Researcher: The target is a GSKIP domain-containing protein from Agaricomycetidae, or possibly one domain of it: MSTSFYHTELSKALSEQAFGLARFDICRSSSPHEATASVTLLEGRTIRITLTARGYQVRTASTDEDQIFESIEGLLQAVSPAYEGRRREALFSRLRSLS

The starting binder is a 123-residue nanobody: DVQLVESGGGLVQPGGSLRLSCAASGFIFSMYNMGWFRQAPGKEREFIGAIFSSEPYPFYAVSVKGRFTISRDNSKNTLYLQMNSLRPEDTAVYYCAAWDPSDNDSYNLWRYWGQGTLVTVSS

The predicted pose of the binder on its target:
């Protein structure tokens, strides 16, 4: 199984967001120009995220139009209220520990 | 047998407050992550907030942050949702849900659900 630039970048990006996700699995790449992951959100639903040179996209069975996001954070904020709430609480927790 | 039973729903005027309870049985309450969800008529179920067993502070969806407060009382096996500054758009059936963080089955994250309690916010 070969590792592409996009596979490495997607893996790193999702690992940095693990605090706001239930789990993720990087899918086997079918192209060196993209990477795809199966991501289970804290809401309990699973989405597919694809990274290409154009950015991050969400693919679900219920939509044919994919919005492109420049960052994983922007994508997750748009689709996961639980991620957004978790991210904000993590920031407050760090601030509390500094005082 | 796991059971979650919500109570405390009812009719309330805009700007009012309501406290929901979720009585839990059939599992070690203190070891489970607990959450609140809601479903308005004609809409998909929406995450409200959660409190994880490993952490002392709840987290919330942006739509309810600052108005809703989640707490849990492990001695009573009860999860609470305090709802303040209620708006008509908060009208929904409210559900309590439970997640065993030691469960490796990712497709059943919020495995257990109550039957729901109706909250109506109307003048």
């Amino acid at each position: 199984m070969s590792t592409s630039f996009y596979h490495t970048e997607l893996s790193k990006a999702l690992s940095e967001q693990a605090f706001g996700l239930a789990r993720f699995d990087i899918c086997r790449s079918s192209s060196p120009h993209e990477a795809t992951a199966s991501v289970t959100l804290l809401e309990g639903r699973t989405i597919r995220i694809t990274l290409t040179a154009r950015g991050y996209q969400v693919r679900t069975a219920s939509t044919d139009e994919d919005q492109i996001f420049e960052s994983i954070e922007g994508l997750l904020q748009a689709v996961s209220p639980a991620y957004e709430g978790r991210r904000r609480e993590a920031l407050f927790s760090r601030l509390r520990s500094l005082s | 047998d796991v059971q979650l039973v919500e109570s405390g729903g009812g009719l309330v005027q805009p700007g009012g407050s309501l406290r929901l309870s979720c009585a839990a049985s059939g599992f070690i309450f203190s070891m489970y992550n607990m959450g609140w969800f809601r479903q308005a008529p004609g809409k998909e179920r929406e995450f409200i907030g959660a409190i994880f067993s490993s952490e002392p502070y709840p987290f919330y969806a942006v739509s309810v942050k600052g108005r809703f407060t989640i707490s849990r009382d492990n001695s009573k096996n009860t999860l609470y949702l305090q709802m303040n500054s209620l708006r008509p758009e908060d009208t929904a059936v409210y559900y309590c849900a439970a997640w065993d963080p030691s469960d490796n089955d990712s497709y059943n994250l919020w495995r257990y659900w109550g039957q729901g309690t109706l909250v109506t916010v109307s003048s």

Where do they meet?

Modeller: The nanobody covers the target's loop residues L42 and E43, nearby strand residues including A22 and R23, and a helical stretch from P81 to R96. Broadly, CDR2 faces the helix, while CDR3 takes the loop and strands. Numbering is sequential along each chain, with no antibody scheme. All structures and effects here are computed predictions for the interface, not measurements.

Researcher: The first step pairs F52S in the binder's CDR2 with Y107L in CDR3. What happens?

Modeller: F52 rests against target R86, while Y107 has no steady partner. The pair is computed to be strongly unfavorable, with no reliable binding pose. Losing the ring against the arginine may matter, but the swaps aren't separated.

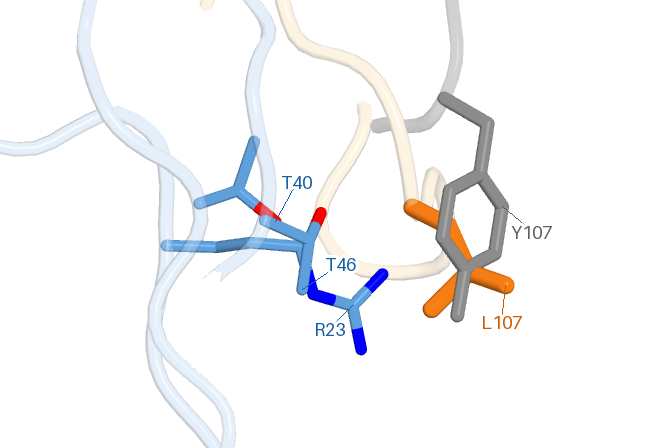
Y107L near target R23, T40 and T46, with the old side chain gray, the new one orange and target residues blue. These views use one predicted model apiece and draw its polar contacts as dashes; some don't hold up in repeat predictions, and the text doesn't count them.

Researcher: What about F59V, in CDR2?

Modeller: F59 sits among target L42, A82, G85 and R86. Valine is computed to be very unfavorable, and the binder's placement becomes uncertain. Its short side chain probably cannot span loop and helix.

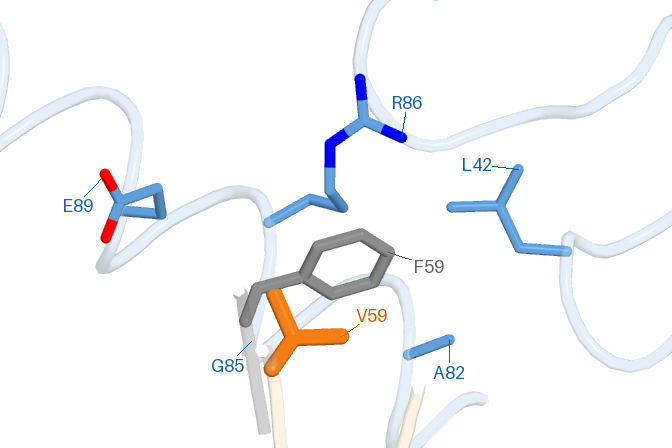
F59V with target L42, A82, G85, R86 and E89.

Researcher: And E55L with S106G?

Modeller: E55 in CDR2 forms a salt bridge with target R86, and S106 in CDR3 touches target R23. Together the swaps come out as heavily unfavorable, leaving no dependable pose. Leucine removes a charge and glycine a hydroxyl, and either loss could be responsible.

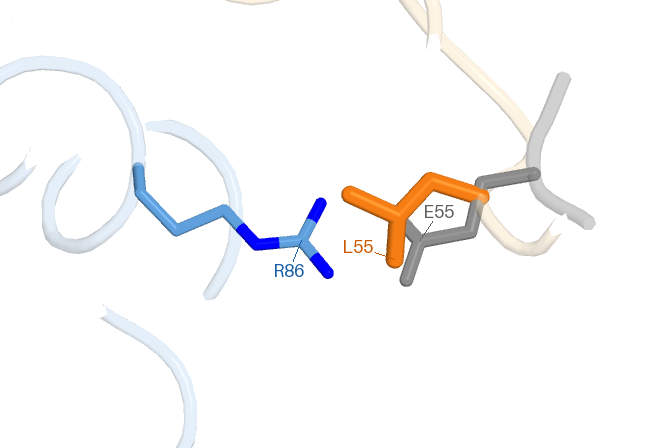
E55L beside target R86, overlaid on the earlier pose.

Researcher: Suppose S106T comes with P58Y.

Modeller: S106 lies against target R23, whereas P58 in CDR2 only grazes target E89. The computed effect is sharply unfavorable, and no clear arrangement emerges. Both replacements are bulkier, so crowding is possible, as is a change in backbone shape.

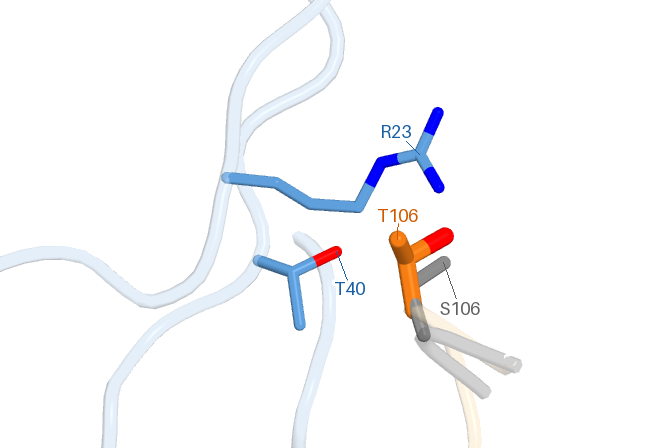
S106T near target R23 and T40, overlaid on the earlier pose.

Researcher: What does P58N do alone?

Modeller: Proline has just that glancing contact with target E89. Replacing it is computed to be highly unfavorable, with no trustworthy pose. The contact doesn't explain this; proline's restricted backbone may hold its neighbours Y57 and F59 in place.

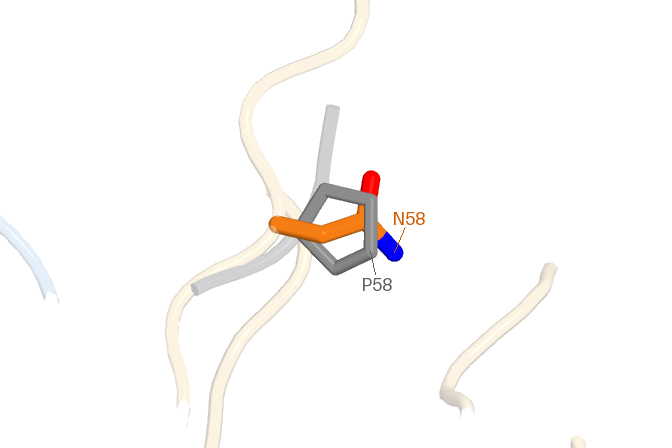
P58N overlaid on the earlier pose, with no target residue close enough to draw.

Researcher: How about Y57K plus W99F?

Modeller: Y57 in CDR2 lies along target E89 and R96, and W99 in CDR3 covers target L42. This step is computed to be strongly unfavorable, and the complex cannot be modelled confidently. Lysine might be repelled by R96, or the smaller ring might cover L42 poorly.

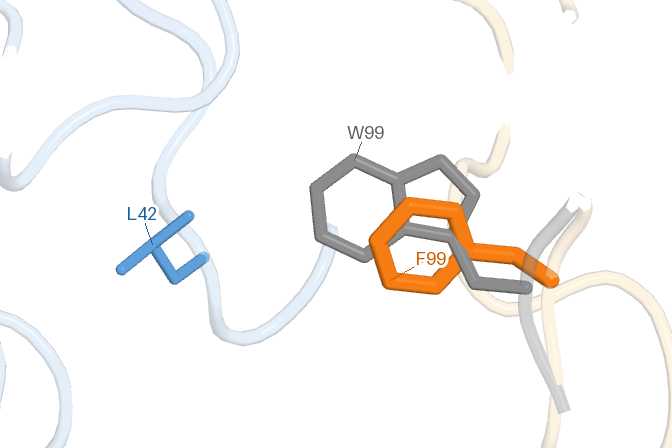
W99F beside target L42, overlaid on the earlier pose.

Researcher: And W110N, further along CDR3?

Modeller: W110 hydrogen-bonds to the backbone of target L42. The prediction for asparagine is very unfavorable, without a settled pose. It can donate a hydrogen bond too, but probably lacks the indole's reach and bulk.

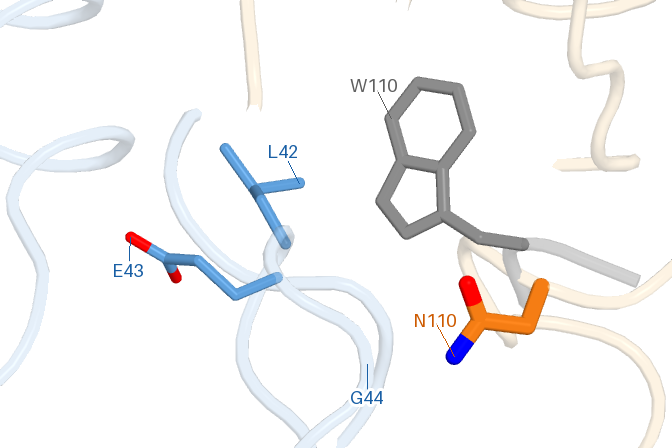
W110N with target L42, E43 and G44.

Researcher: How does F59L fare?

Modeller: This replaces the ring lodged between target L42 and the helix at A82, G85 and R86. It is computed to be severely unfavorable, giving no reliable placement. Taken with valine, that suggests hydrophobicity alone is insufficient and the site prefers a broad, flat ring.

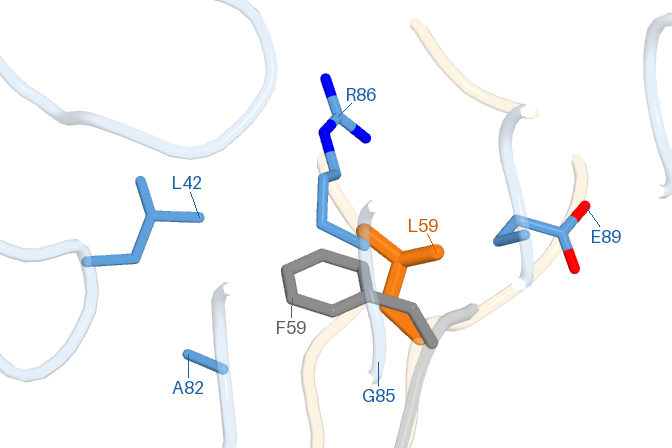
F59L among target L42, A82, G85, R86 and E89, overlaid on the earlier pose.

Researcher: What about I28T, in CDR1?

Modeller: I28 makes no consistent contact with the target. The swap is computed to be favorable and joins the parent sequence, the best design so far, on which further swaps are made. Threonine finds no steady partner either, so contacts don't explain the gain.

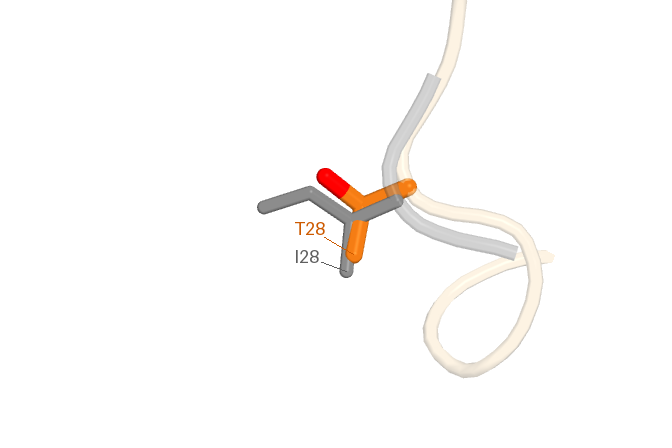
I28T, with no target residue close enough to draw.

Researcher: On that parent, what does Y107D do?

Modeller: Y107 has no lasting target contact. Aspartate is computed to be about neutral and isn't kept. It forms a salt bridge with target R23, while binder L109 trades target T40 for L42 and binder W99 loses target A22. These shifts may cancel out.

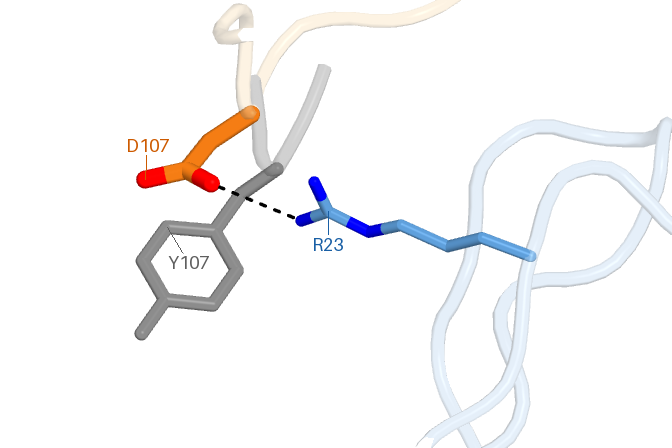
Y107D beside target R23.

Researcher: And F59L together with W110F?

Modeller: Here F59 touches target L42, A82, G85, R86 and E89, while W110 bonds to the L42 backbone and leans on E43. The combination is computed to be strongly unfavorable, with no convincing pose. F59L alone is similarly damaging, so phenylalanine's share is unknown, though its ring cannot donate that hydrogen bond.

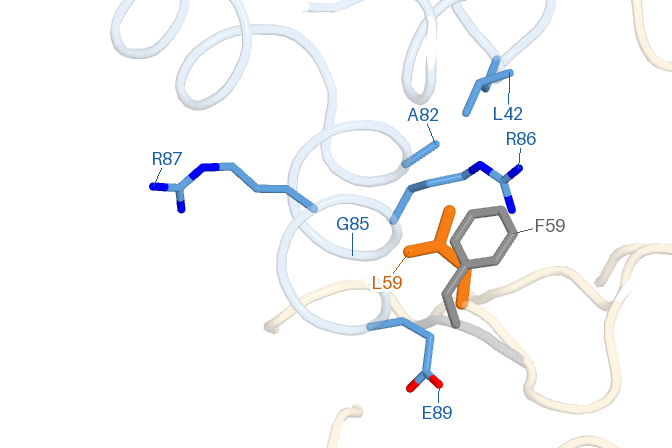
F59L near target L42, A82, G85, R86 and E89, overlaid on the parent's pose.

Researcher: What happens with N104G, in CDR3?

Modeller: N104 has a backbone hydrogen bond with target R23. The computed result is essentially unchanged, so the parent sequence stays. Glycine holds no steady contact, and binder W99 loses target A22, suggesting that neither interaction is crucial.

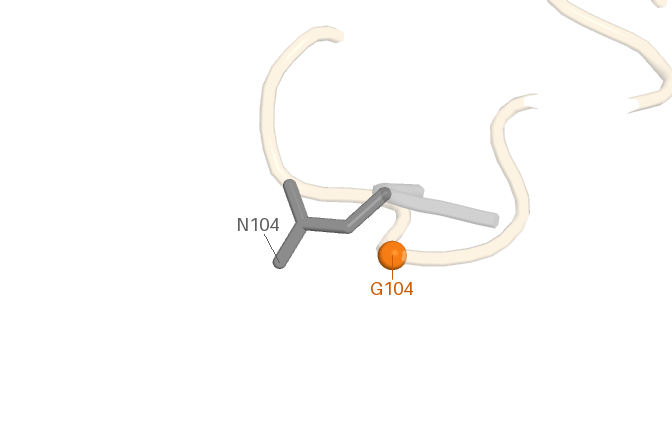
N104G, with no target residue near enough to show.

Researcher: And S54G, in CDR2?

Modeller: S54 has no regular partner on the target. Glycine is computed to be favorable and enters the parent sequence. It gains no contact that would explain this, but might let the loop turn more easily between binder F52 and E55.

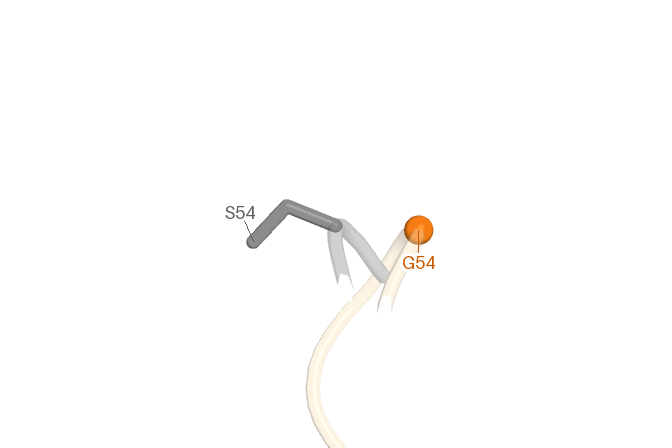
S54G, with no target residue within drawing range.

Researcher: What about F59Y with L109I?

Modeller: F59 meets target L42, A82, G85 and R86, and L109 in CDR3 meets target A22, T40 and G44. This step is computed to be unfavorable and is dropped. Tyrosine keeps the ring's contacts and adds E89, while isoleucine exchanges T40 for L42. The added hydroxyl or the altered branching may fit less well.

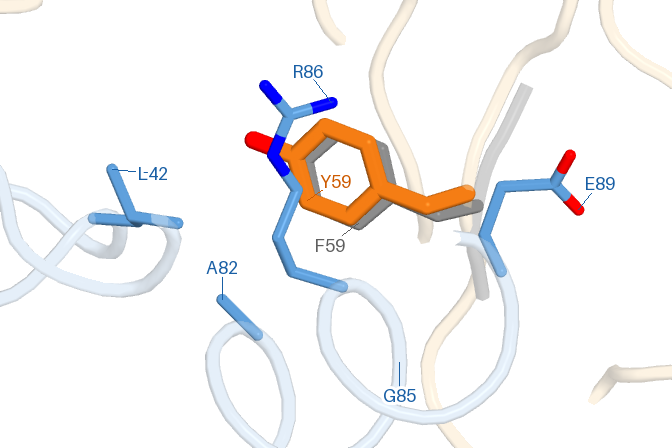
F59Y with target L42, A82, G85, R86 and E89.

Researcher: Suppose F52W is paired with Y107D.

Modeller: F52 now touches target L42 and R86, and Y107 still has no steady contact. The pair comes out as favorable, and both swaps pass into the parent sequence. W52 lies against R86, D107 only brushes target R23, and binder L109 loses target A22. Since Y107D alone is neutral on an earlier parent, the broader ring against arginine is a plausible cause, though F52W is never seen alone.

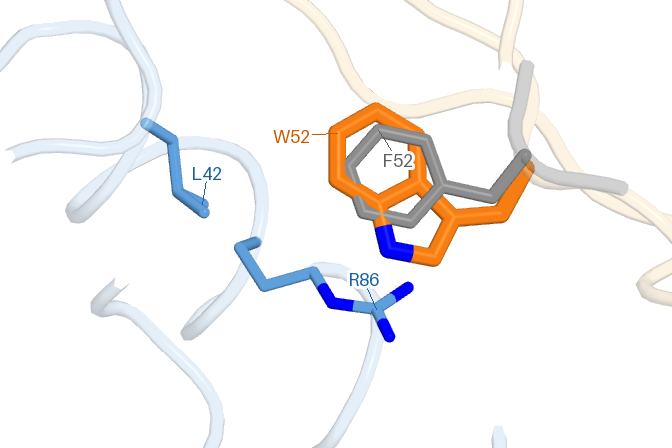
F52W beside target L42 and R86.

Researcher: Then what does W52S do?

Modeller: It removes the indole lying against target R86. That is computed to be highly unfavorable, and the pose becomes unreliable. Both variants with serine here fare badly, which suggests that this arginine needs a large side chain to rest on.

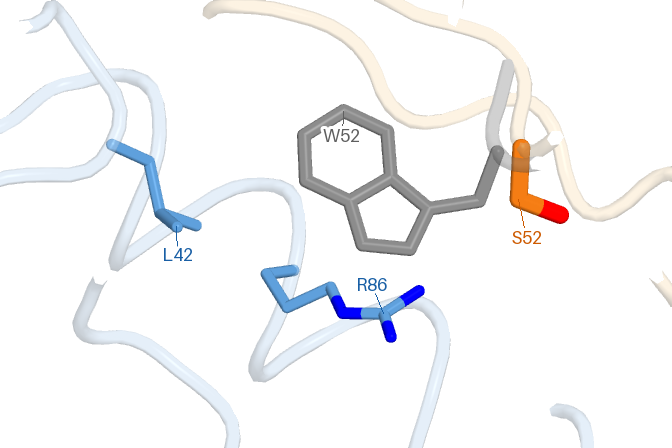
W52S near target L42 and R86, overlaid on the parent's pose.

Researcher: And E55D with P58V?

Modeller: E55 pairs with the charge of target R86, and P58 skims target E89. The computed outcome is very unfavorable, with no well-defined pose. Aspartate keeps the charge but may fall short of R86; given P58N, losing proline could also suffice.

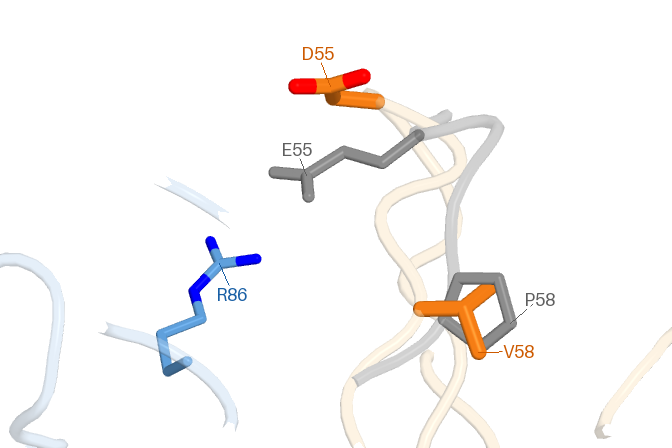
E55D and P58V with target R86, overlaid on the parent's pose.

Researcher: Which design is best overall?

Modeller: The one carrying I28T, F52W, S54G and Y107D: DVQLVESGGGLVQPGGSLRLSCAASGFTFSMYNMGWFRQAPGKEREFIGAIWSGEPYPFYAVSVKGRFTISRDNSKNTLYLQMNSLRPEDTAVYYCAAWDPSDNDSDNLWRYWGQGTLVTVSS

It is computed to be far more favorable than the start, with moderate confidence in its predicted interface.

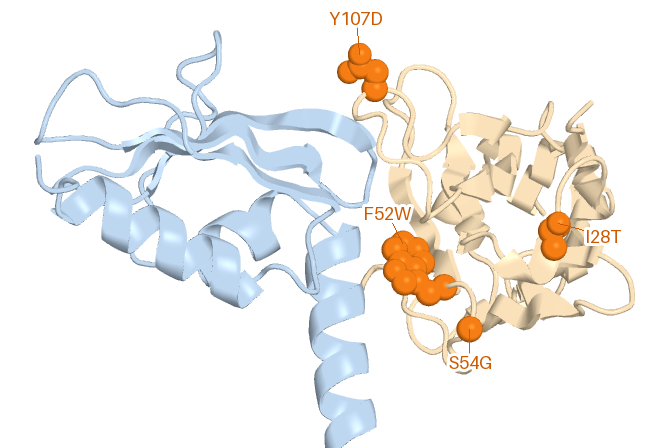
The final complex, with the target pale blue, the binder pale orange and side chains that differ from the start as orange spheres.

Researcher: So what does this target want from a binder?

Modeller: The predictions favor aromatic side chains along the target's helix, most clearly phenylalanine at binder position 59 and a large ring at 52, where tryptophan joins the acidic E55 around target R86. They also favor proline at 58, probably for shape, and tryptophan at 110 to bond with the target's L42 backbone.

Binder F47 in the framework covers target E43, P81 and A82, and binder Y57 covers E89 and R96. In CDR3, W99 and L109 supply hydrophobic packing at the target's loop and strands, while S106 hydrogen-bonds to target R23. None of these is changed alone, so their individual needs are less certain.

The predictions argue against aliphatic residues at 59, serine at 52, asparagine at 110 and replacing P58. They also show that an added salt bridge need not help, whereas T28 and G54 are favored without any steady target contact.